# Mutating a minibinder against a winged helix-turn-helix protein

The starting design is a helical, 75-residue minibinder set against a winged helix-turn-helix domain-containing protein from Methylococcaceae.

Target sequence: MTAPNQPSQQDKIKADLLGRKPVDSVQAFNLHHITRLSAIIKRLRDKGWPIITEQEKGNGIARYSLPEDWKPADPDRQAGGHKKAC

Starting binder: SLELEAKNLIIIVLGYLEENVPDEKEMDKIDRAFKSGNYKKVVKLFEKMIKKNPYVKDGVRKNFRKLKKVVKKLQ

The predicted pose of the binder on its target:
Amino acid sequence: MTAPNQPSQQDKIKADLLGRKPVDSVQAFNLHHITRLSAIIKRLRDKGWPIITEQEKGNGIARYSLPEDWKPADPDRQAGGHKKAC
Amino acid sequence: SLELEAKNLIIIVLGYLEENVPDEKEMDKIDRAFKSGNYKKVVKLFEKMIKKNPYVKDGVRKNFRKLKKVVKKLQ
Repeated sequence: MTAPNQPSQQDKIKADLLGRKPVDSVQAFNLHHITRLSAIIKRLRDKGWPIITEQEKGNGIARYSLPEDWKPADPDRQAGGHKKAC
Repeated sequence: SLELEAKNLIIIVLGYLEENVPDEKEMDKIDRAFKSGNYKKVVKLFEKMIKKNPYVKDGVRKNFRKLKKVVKKLQ
């Protein structure tokens, strides 16, 4: 496979959340053609993302956001490229 | 358009139900009906789920009523 990784639906939702914009199902559908935002939110929660669900009183629309002071823990291991000075 | 309005209403109701009703198989069935354009089936599946889970009624009542009217006009 010589092509770079394509941005996934999950990557698009990660970017929206990290940009500190609330995300809702209608926005995800209209902007990204995502029909199952809730499934993506569940996957991110399973990975430890502390996503907040807010529901406006009496209208049933859920909005998803991240806590203001939360940042993702980088799962990246330190590259084993630490070289000792010669 | 009536079809776009139906799509948006389905997306809102589906998202709410998926958050509040833990039934993956039923959600997948609804999503497949939606993607195939079978909005009448989506409405039937929503109604069944809401009847079985009456605690979600207030959260979807307004949008589900609108959805039923829109889908009826599309027929």

All structures and effects here come from computation, not experiment.

The binder's first helix lays Lys7, Ile11 and Ile12 across a patch formed by target Ser25, Val26, Phe29, Thr35 and Ile61. Further along, Tyr16 meets target Gln55 and Gly60, while Glu18 and Glu19 form salt bridges with target Arg36 and Arg45, respectively. The second helix faces the target's Thr35–Arg36 loop, and the fourth touches target Asn59 and Gly60.

Each step mutates the current lead, initially this design. Target residues are always marked as such.

## N8R and I11G

Q: Do N8R and I11G damage binding?

A: They do; predicted binding suffers, and no reliable pose emerges. Asn8 only grazes the target, but Ile11 rests on target Ser25, Phe29 and Thr35. Glycine removes that side chain and tends to loosen helices, a plausible cause, though Arg8 may contribute.

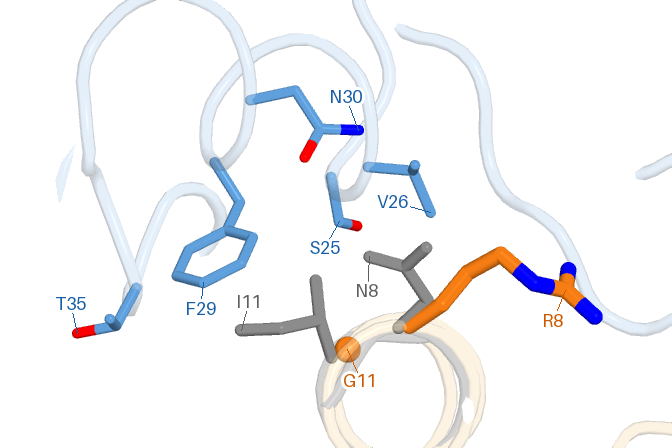
I11G and N8R overlaid on the earlier pose near target Val26, Phe29 and Thr35, with old side chains gray, new ones orange and target residues blue. These views use one predicted model apiece and draw its polar contacts as dashes; the discussion ignores those that don't recur across predictions.

## D28N

Q: How would D28N change engagement with the target?

A: Predicted engagement is about the same. In the second helix, a salt bridge to target Arg36 becomes a hydrogen bond, suggesting this charge is dispensable. The lead keeps Asp28.

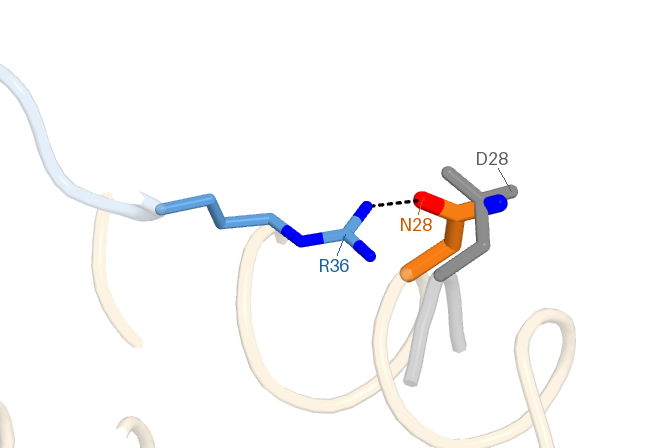
D28N beside target Arg36.

## Y16L and E19Q

Q: Could you say whether Y16L with E19Q is favourable?

A: It is predicted to be neutral and is not adopted. Leu16 trades target Gln55 for Ile61, while Gln19 gives up the salt bridge to target Arg45 and hydrogen bonds to target Thr53 and Tyr64. These contacts may matter little, or gains may offset losses.

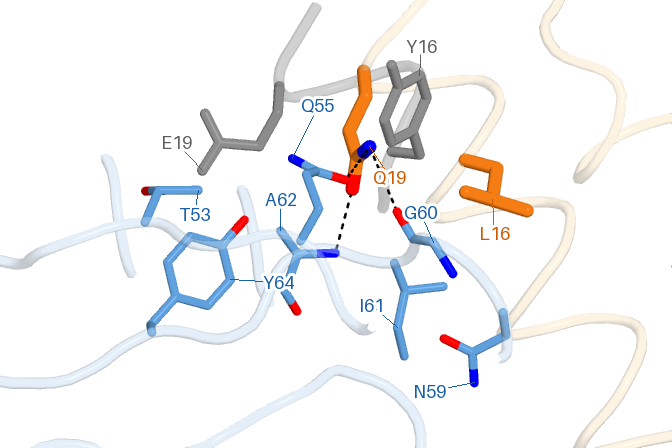
Y16L and E19Q near target Gln55, Ile61 and Tyr64.

## E19Q and N63H

Q: How would binding shift with E19Q and N63H?

A: It would probably not shift, by the model, so the lead stands. Gln19 retains a hydrogen bond to target Tyr64, while His63 loses Asn63's bond to the backbone of target Asn59. Again, the charge at 19 looks expendable.

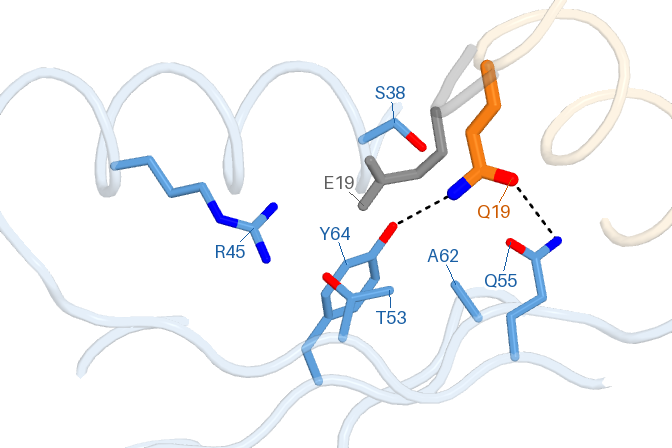
E19Q near target Arg45, Thr53 and Tyr64.

## K7Q, N8Q, E19Q and D28Q

Q: Do K7Q, N8Q, E19Q and D28Q damage binding?

A: They don't; predicted binding improves, and this becomes the current lead. Gln7 still lies against target Phe29. The longer Gln8 reaches target Val26 and hydrogen-bonds to target Asn30, while Gln19 and Gln28 surrender salt bridges. Gln8's reach may explain the gain, but no mutation is isolated.

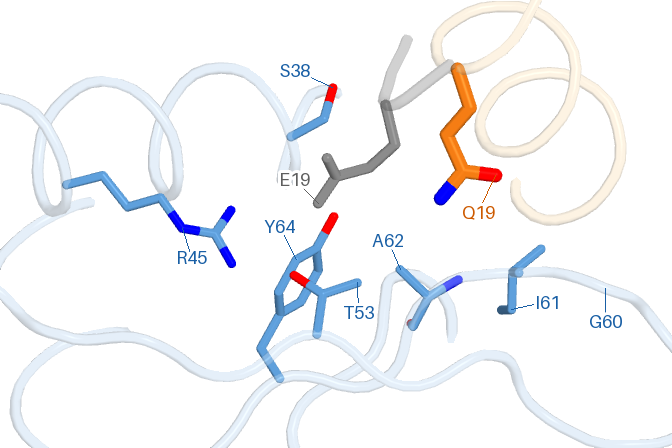
E19Q near target Arg45, Ile61, Ala62 and Tyr64.

## Q8R and K35N

Q: How would Q8R and K35N change engagement?

A: They weaken predicted engagement, leaving no dependable pose. In the lead, Gln8 bonds to target Asn30 and Lys35 leans on target Thr35. Both variants with Arg8 fare badly, hinting at a poor fit, but each carries another mutation.

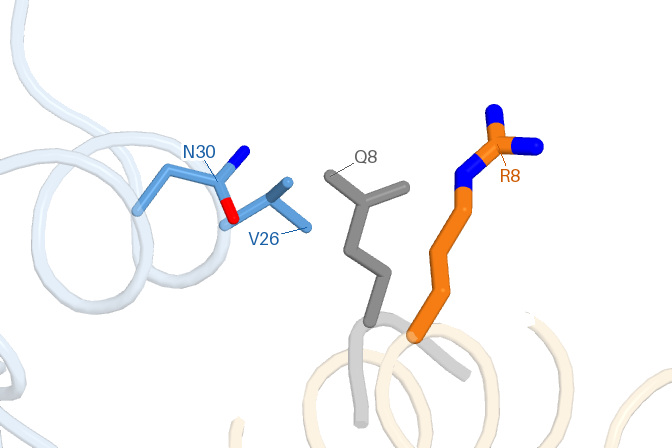
Q8R beside target Val26 and Asn30.

## I12M, E18D, D31P and N63L

Q: Are I12M, E18D, D31P and N63L favourable together?

A: No, they are predicted to be unfavourable, and the pose is uncertain. They replace Ile12, which contacts target Val26 and Ile61; Glu18 and Asp31, which hold the target's Thr35–Arg36 loop; and the now peripheral Asn63. Proline could also disrupt the second helix, but blame cannot be assigned.

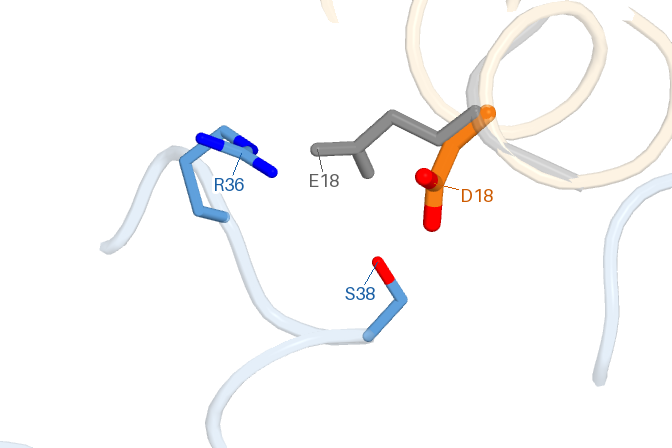
E18D overlaid on the earlier pose, near target Arg36 and Ser38.

## Y16L and M27A

Q: How would binding shift with Y16L and M27A?

A: It is predicted to strengthen, and both are carried forward. Leu16 settles on target Gly60 and Ile61, which Tyr16 only brushes in the lead, and Gln19 gains contacts with target Ile61 and Ala62. Position 27 stays marginal to target Arg36. Leucine may fit more snugly, although Y16L made no difference alongside E19Q earlier and M27A may contribute.

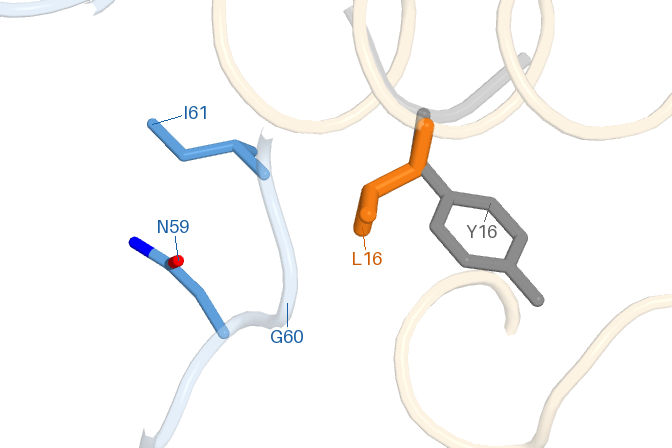
Y16L near target Asn59, Gly60 and Ile61.

## G15A

Q: Does G15A damage binding?

A: It doesn't; predicted binding improves, giving a new lead. Gly15 has no steady contact, whereas alanine's methyl group meets target Ile61. It likely fills a small gap and may also steady the first helix.

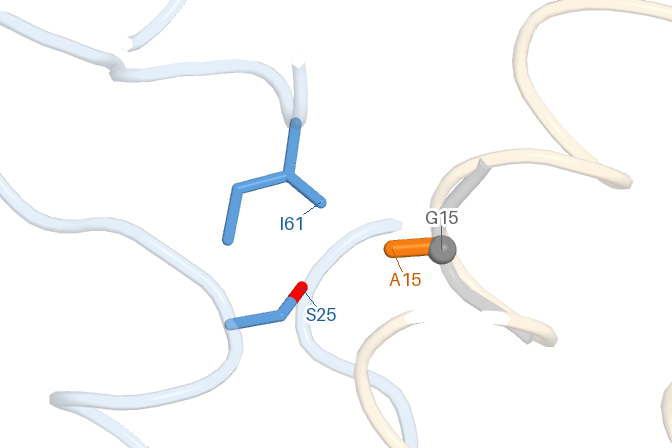
G15A near target Ser25 and Ile61.

## I12N

Q: How would I12N change engagement?

A: It sharply weakens predicted engagement. Ile12 sits against target Val26, but Asn12 hardly reaches it, and Ala15 and Gln19 lose target Ile61. A polar amide seems ill suited to this hydrophobic patch.

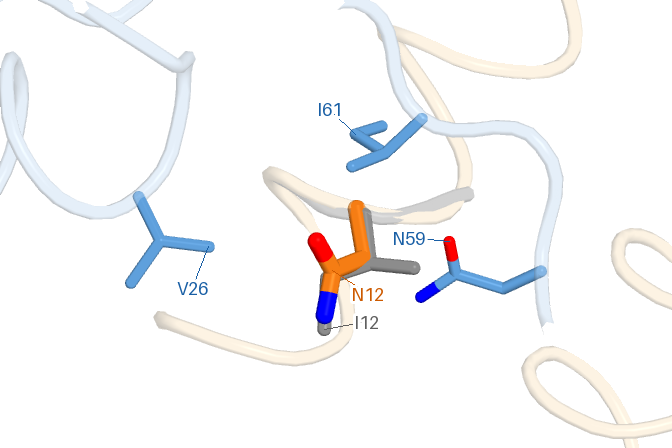
I12N near target Val26, Asn59 and Ile61.

## I12M and A15Y

Q: Could you say whether I12M with A15Y is favourable?

A: No, it is predicted to be very unfavourable. Met12 largely loses target Val26. Tyr15 gains a hydrogen bond to target Gln55, but Leu16 and Gln19 come off target Ile61. The ring may crowd its neighbours away, though methionine could share the blame.

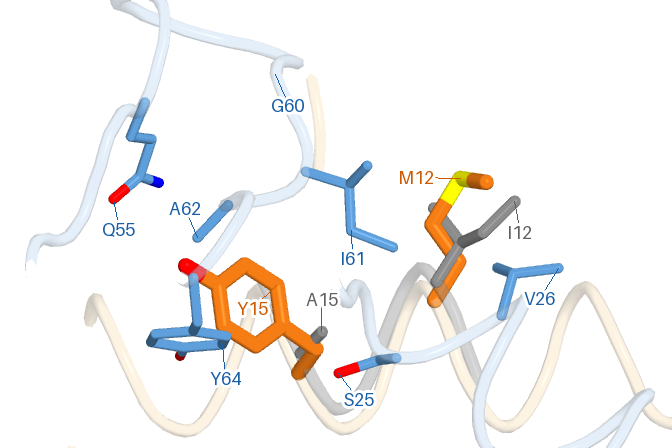
A15Y and I12M near target Val26, Gln55 and Ile61.

## D58K and K66R

Q: How would binding shift with D58K and K66R?

A: Predicted binding stays about level, and neither is kept. Both lie in the fourth helix, without steady target contacts before or after.

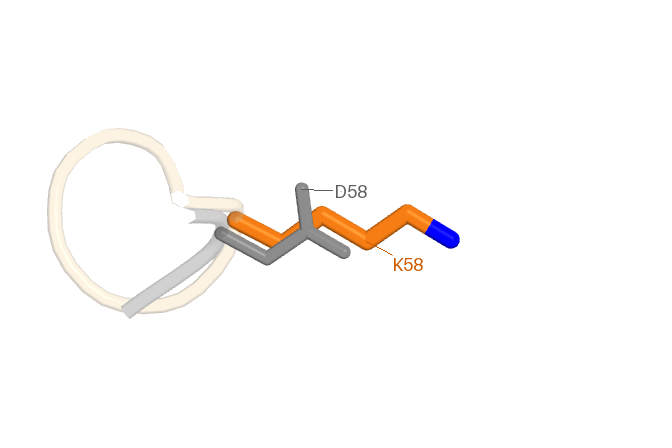
D58K, with no target residue close enough to draw.

## Q8L, I12M, L14F and E24R

Q: Do Q8L, I12M, L14F and E24R damage binding?

A: They do; predicted binding suffers greatly. Leu8 exchanges the hydrogen bond to target Asn30 for contact with target Phe29, and Met12 moves from target Val26 to Asn59. Phe14 gains contact with target Arg36, but Arg24 loses Glu24's salt bridge to it. The new packing apparently cannot replace what is lost.

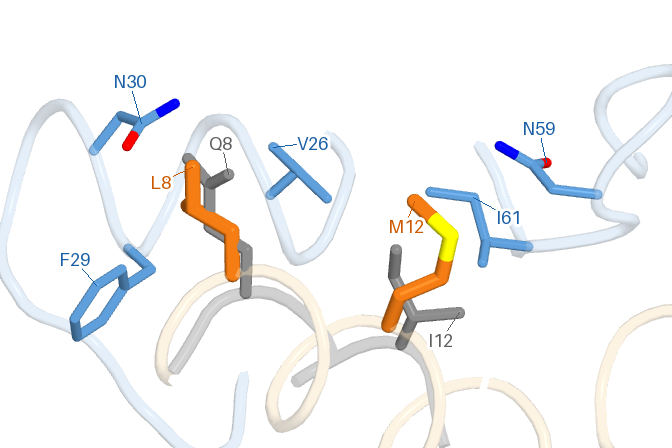
I12M and Q8L near target Val26, Phe29, Asn30 and Asn59.

## L16K

Q: How would L16K change engagement?

A: It weakens predicted engagement. Lys16 still touches target Gly60 and Ile61 and adds a hydrogen bond to the backbone of target Asn59. However, Gln19 loses its bonds to the backbone of target Gly60 and Ala62, which may outweigh the addition.

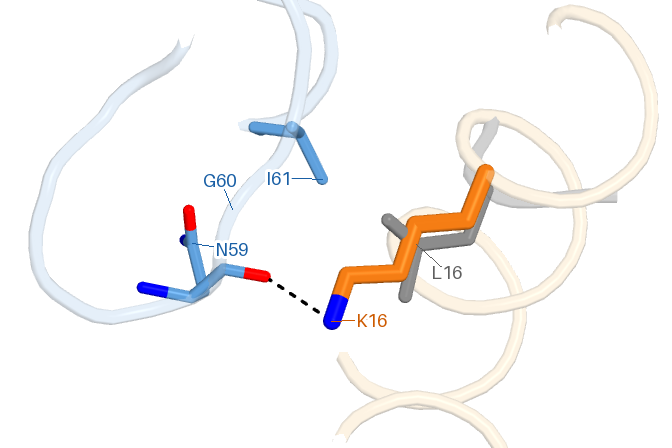
L16K near target Asn59, Gly60 and Ile61.

## E18K and D31E

Q: Are E18K and D31E favourable?

A: No, the prediction is strongly unfavourable. Lys18 forfeits the salt bridge to target Arg36 and the hydrogen bond to target Ser38. Glu31 keeps its charge but loses the hydrogen bond to target Thr35. Both charge and length may matter around this loop.

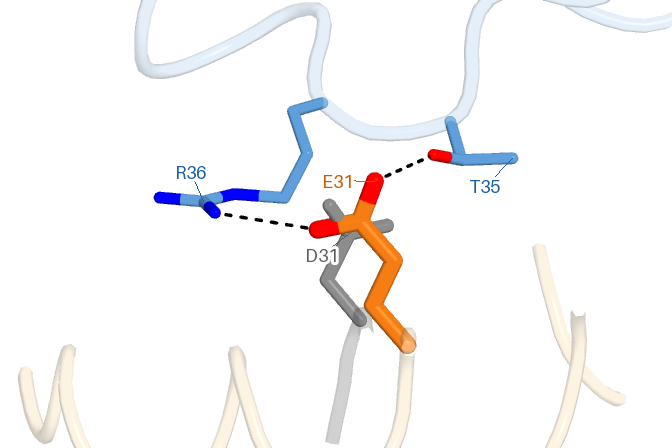
D31E beside target Thr35 and Arg36.

## A15P and L16S

Q: How would binding shift with A15P and L16S?

A: It is predicted to weaken greatly. Both positions lose target Ile61, and although Ser16 bonds to the backbone of target Gly60, Gln19 loses its own backbone bonds. Proline may distort the helix, while serine offers little hydrophobic surface.

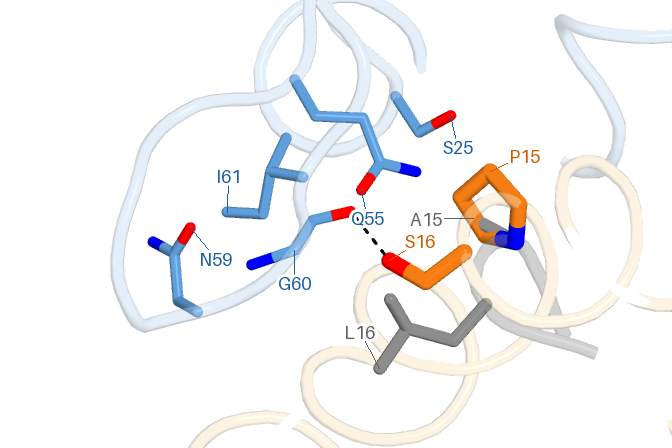
L16S and A15P near target Ser25, Gly60 and Ile61.

## L14K and K35L

Q: Do L14K and K35L damage binding?

A: They do; predicted binding suffers severely. Leu35 preserves the contact with target Thr35. Lys14, replacing a leucine that only skims this loop, bonds to the backbone of target Thr35 but brings positive charge close to target Arg36. Repulsion is a plausible cause, though not an isolated one.

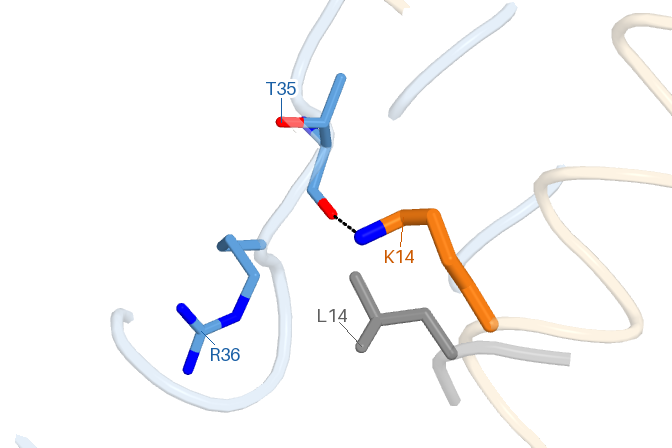
L14K beside target Thr35 and Arg36.

## What the target wants

The best design carries K7Q, N8Q, G15A, Y16L, E19Q, M27A and D28Q. It is predicted to bind far better than the start, with a confidently modelled interface.

Final binder: SLELEAQQLIIIVLALLEQNVPDEKEAQKIDRAFKSGNYKKVVKLFEKMIKKNPYVKDGVRKNFRKLKKVVKKLQ

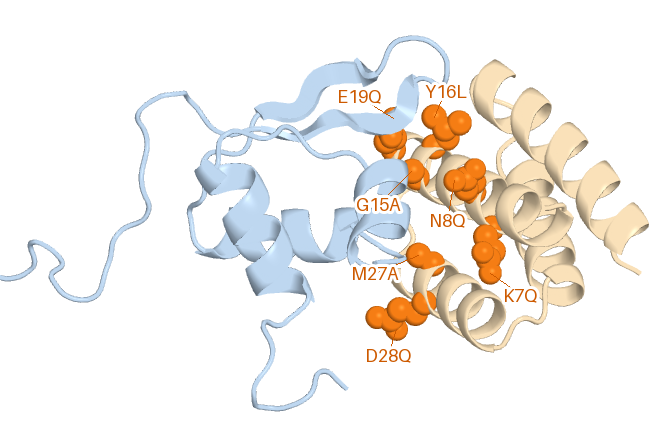
The final complex, with the target pale blue, the binder pale orange and side chains that differ from the start as orange spheres.

The predictions favor a hydrophobic face on the first helix: Ile11 and Ile12 over the target's Val26–Phe29 patch, with a small Ala15 and an aliphatic Leu16 against target Ile61. Glutamines flank this face, Gln8 bonding to target Asn30 and Gln19 to the backbone of target Gly60 and Ala62. Around target Thr35 and Arg36, they favor keeping the acidic Glu18, Glu24 and Asp31, with Phe34 packed against target Phe29 and Thr35.

They disfavor asparagine at 12 and lysine at 16. Less certainly, since these come only in combinations, they argue against methionine at 12, bulk at 15, glycine or proline in the contacting helices, and positive charge near target Arg36.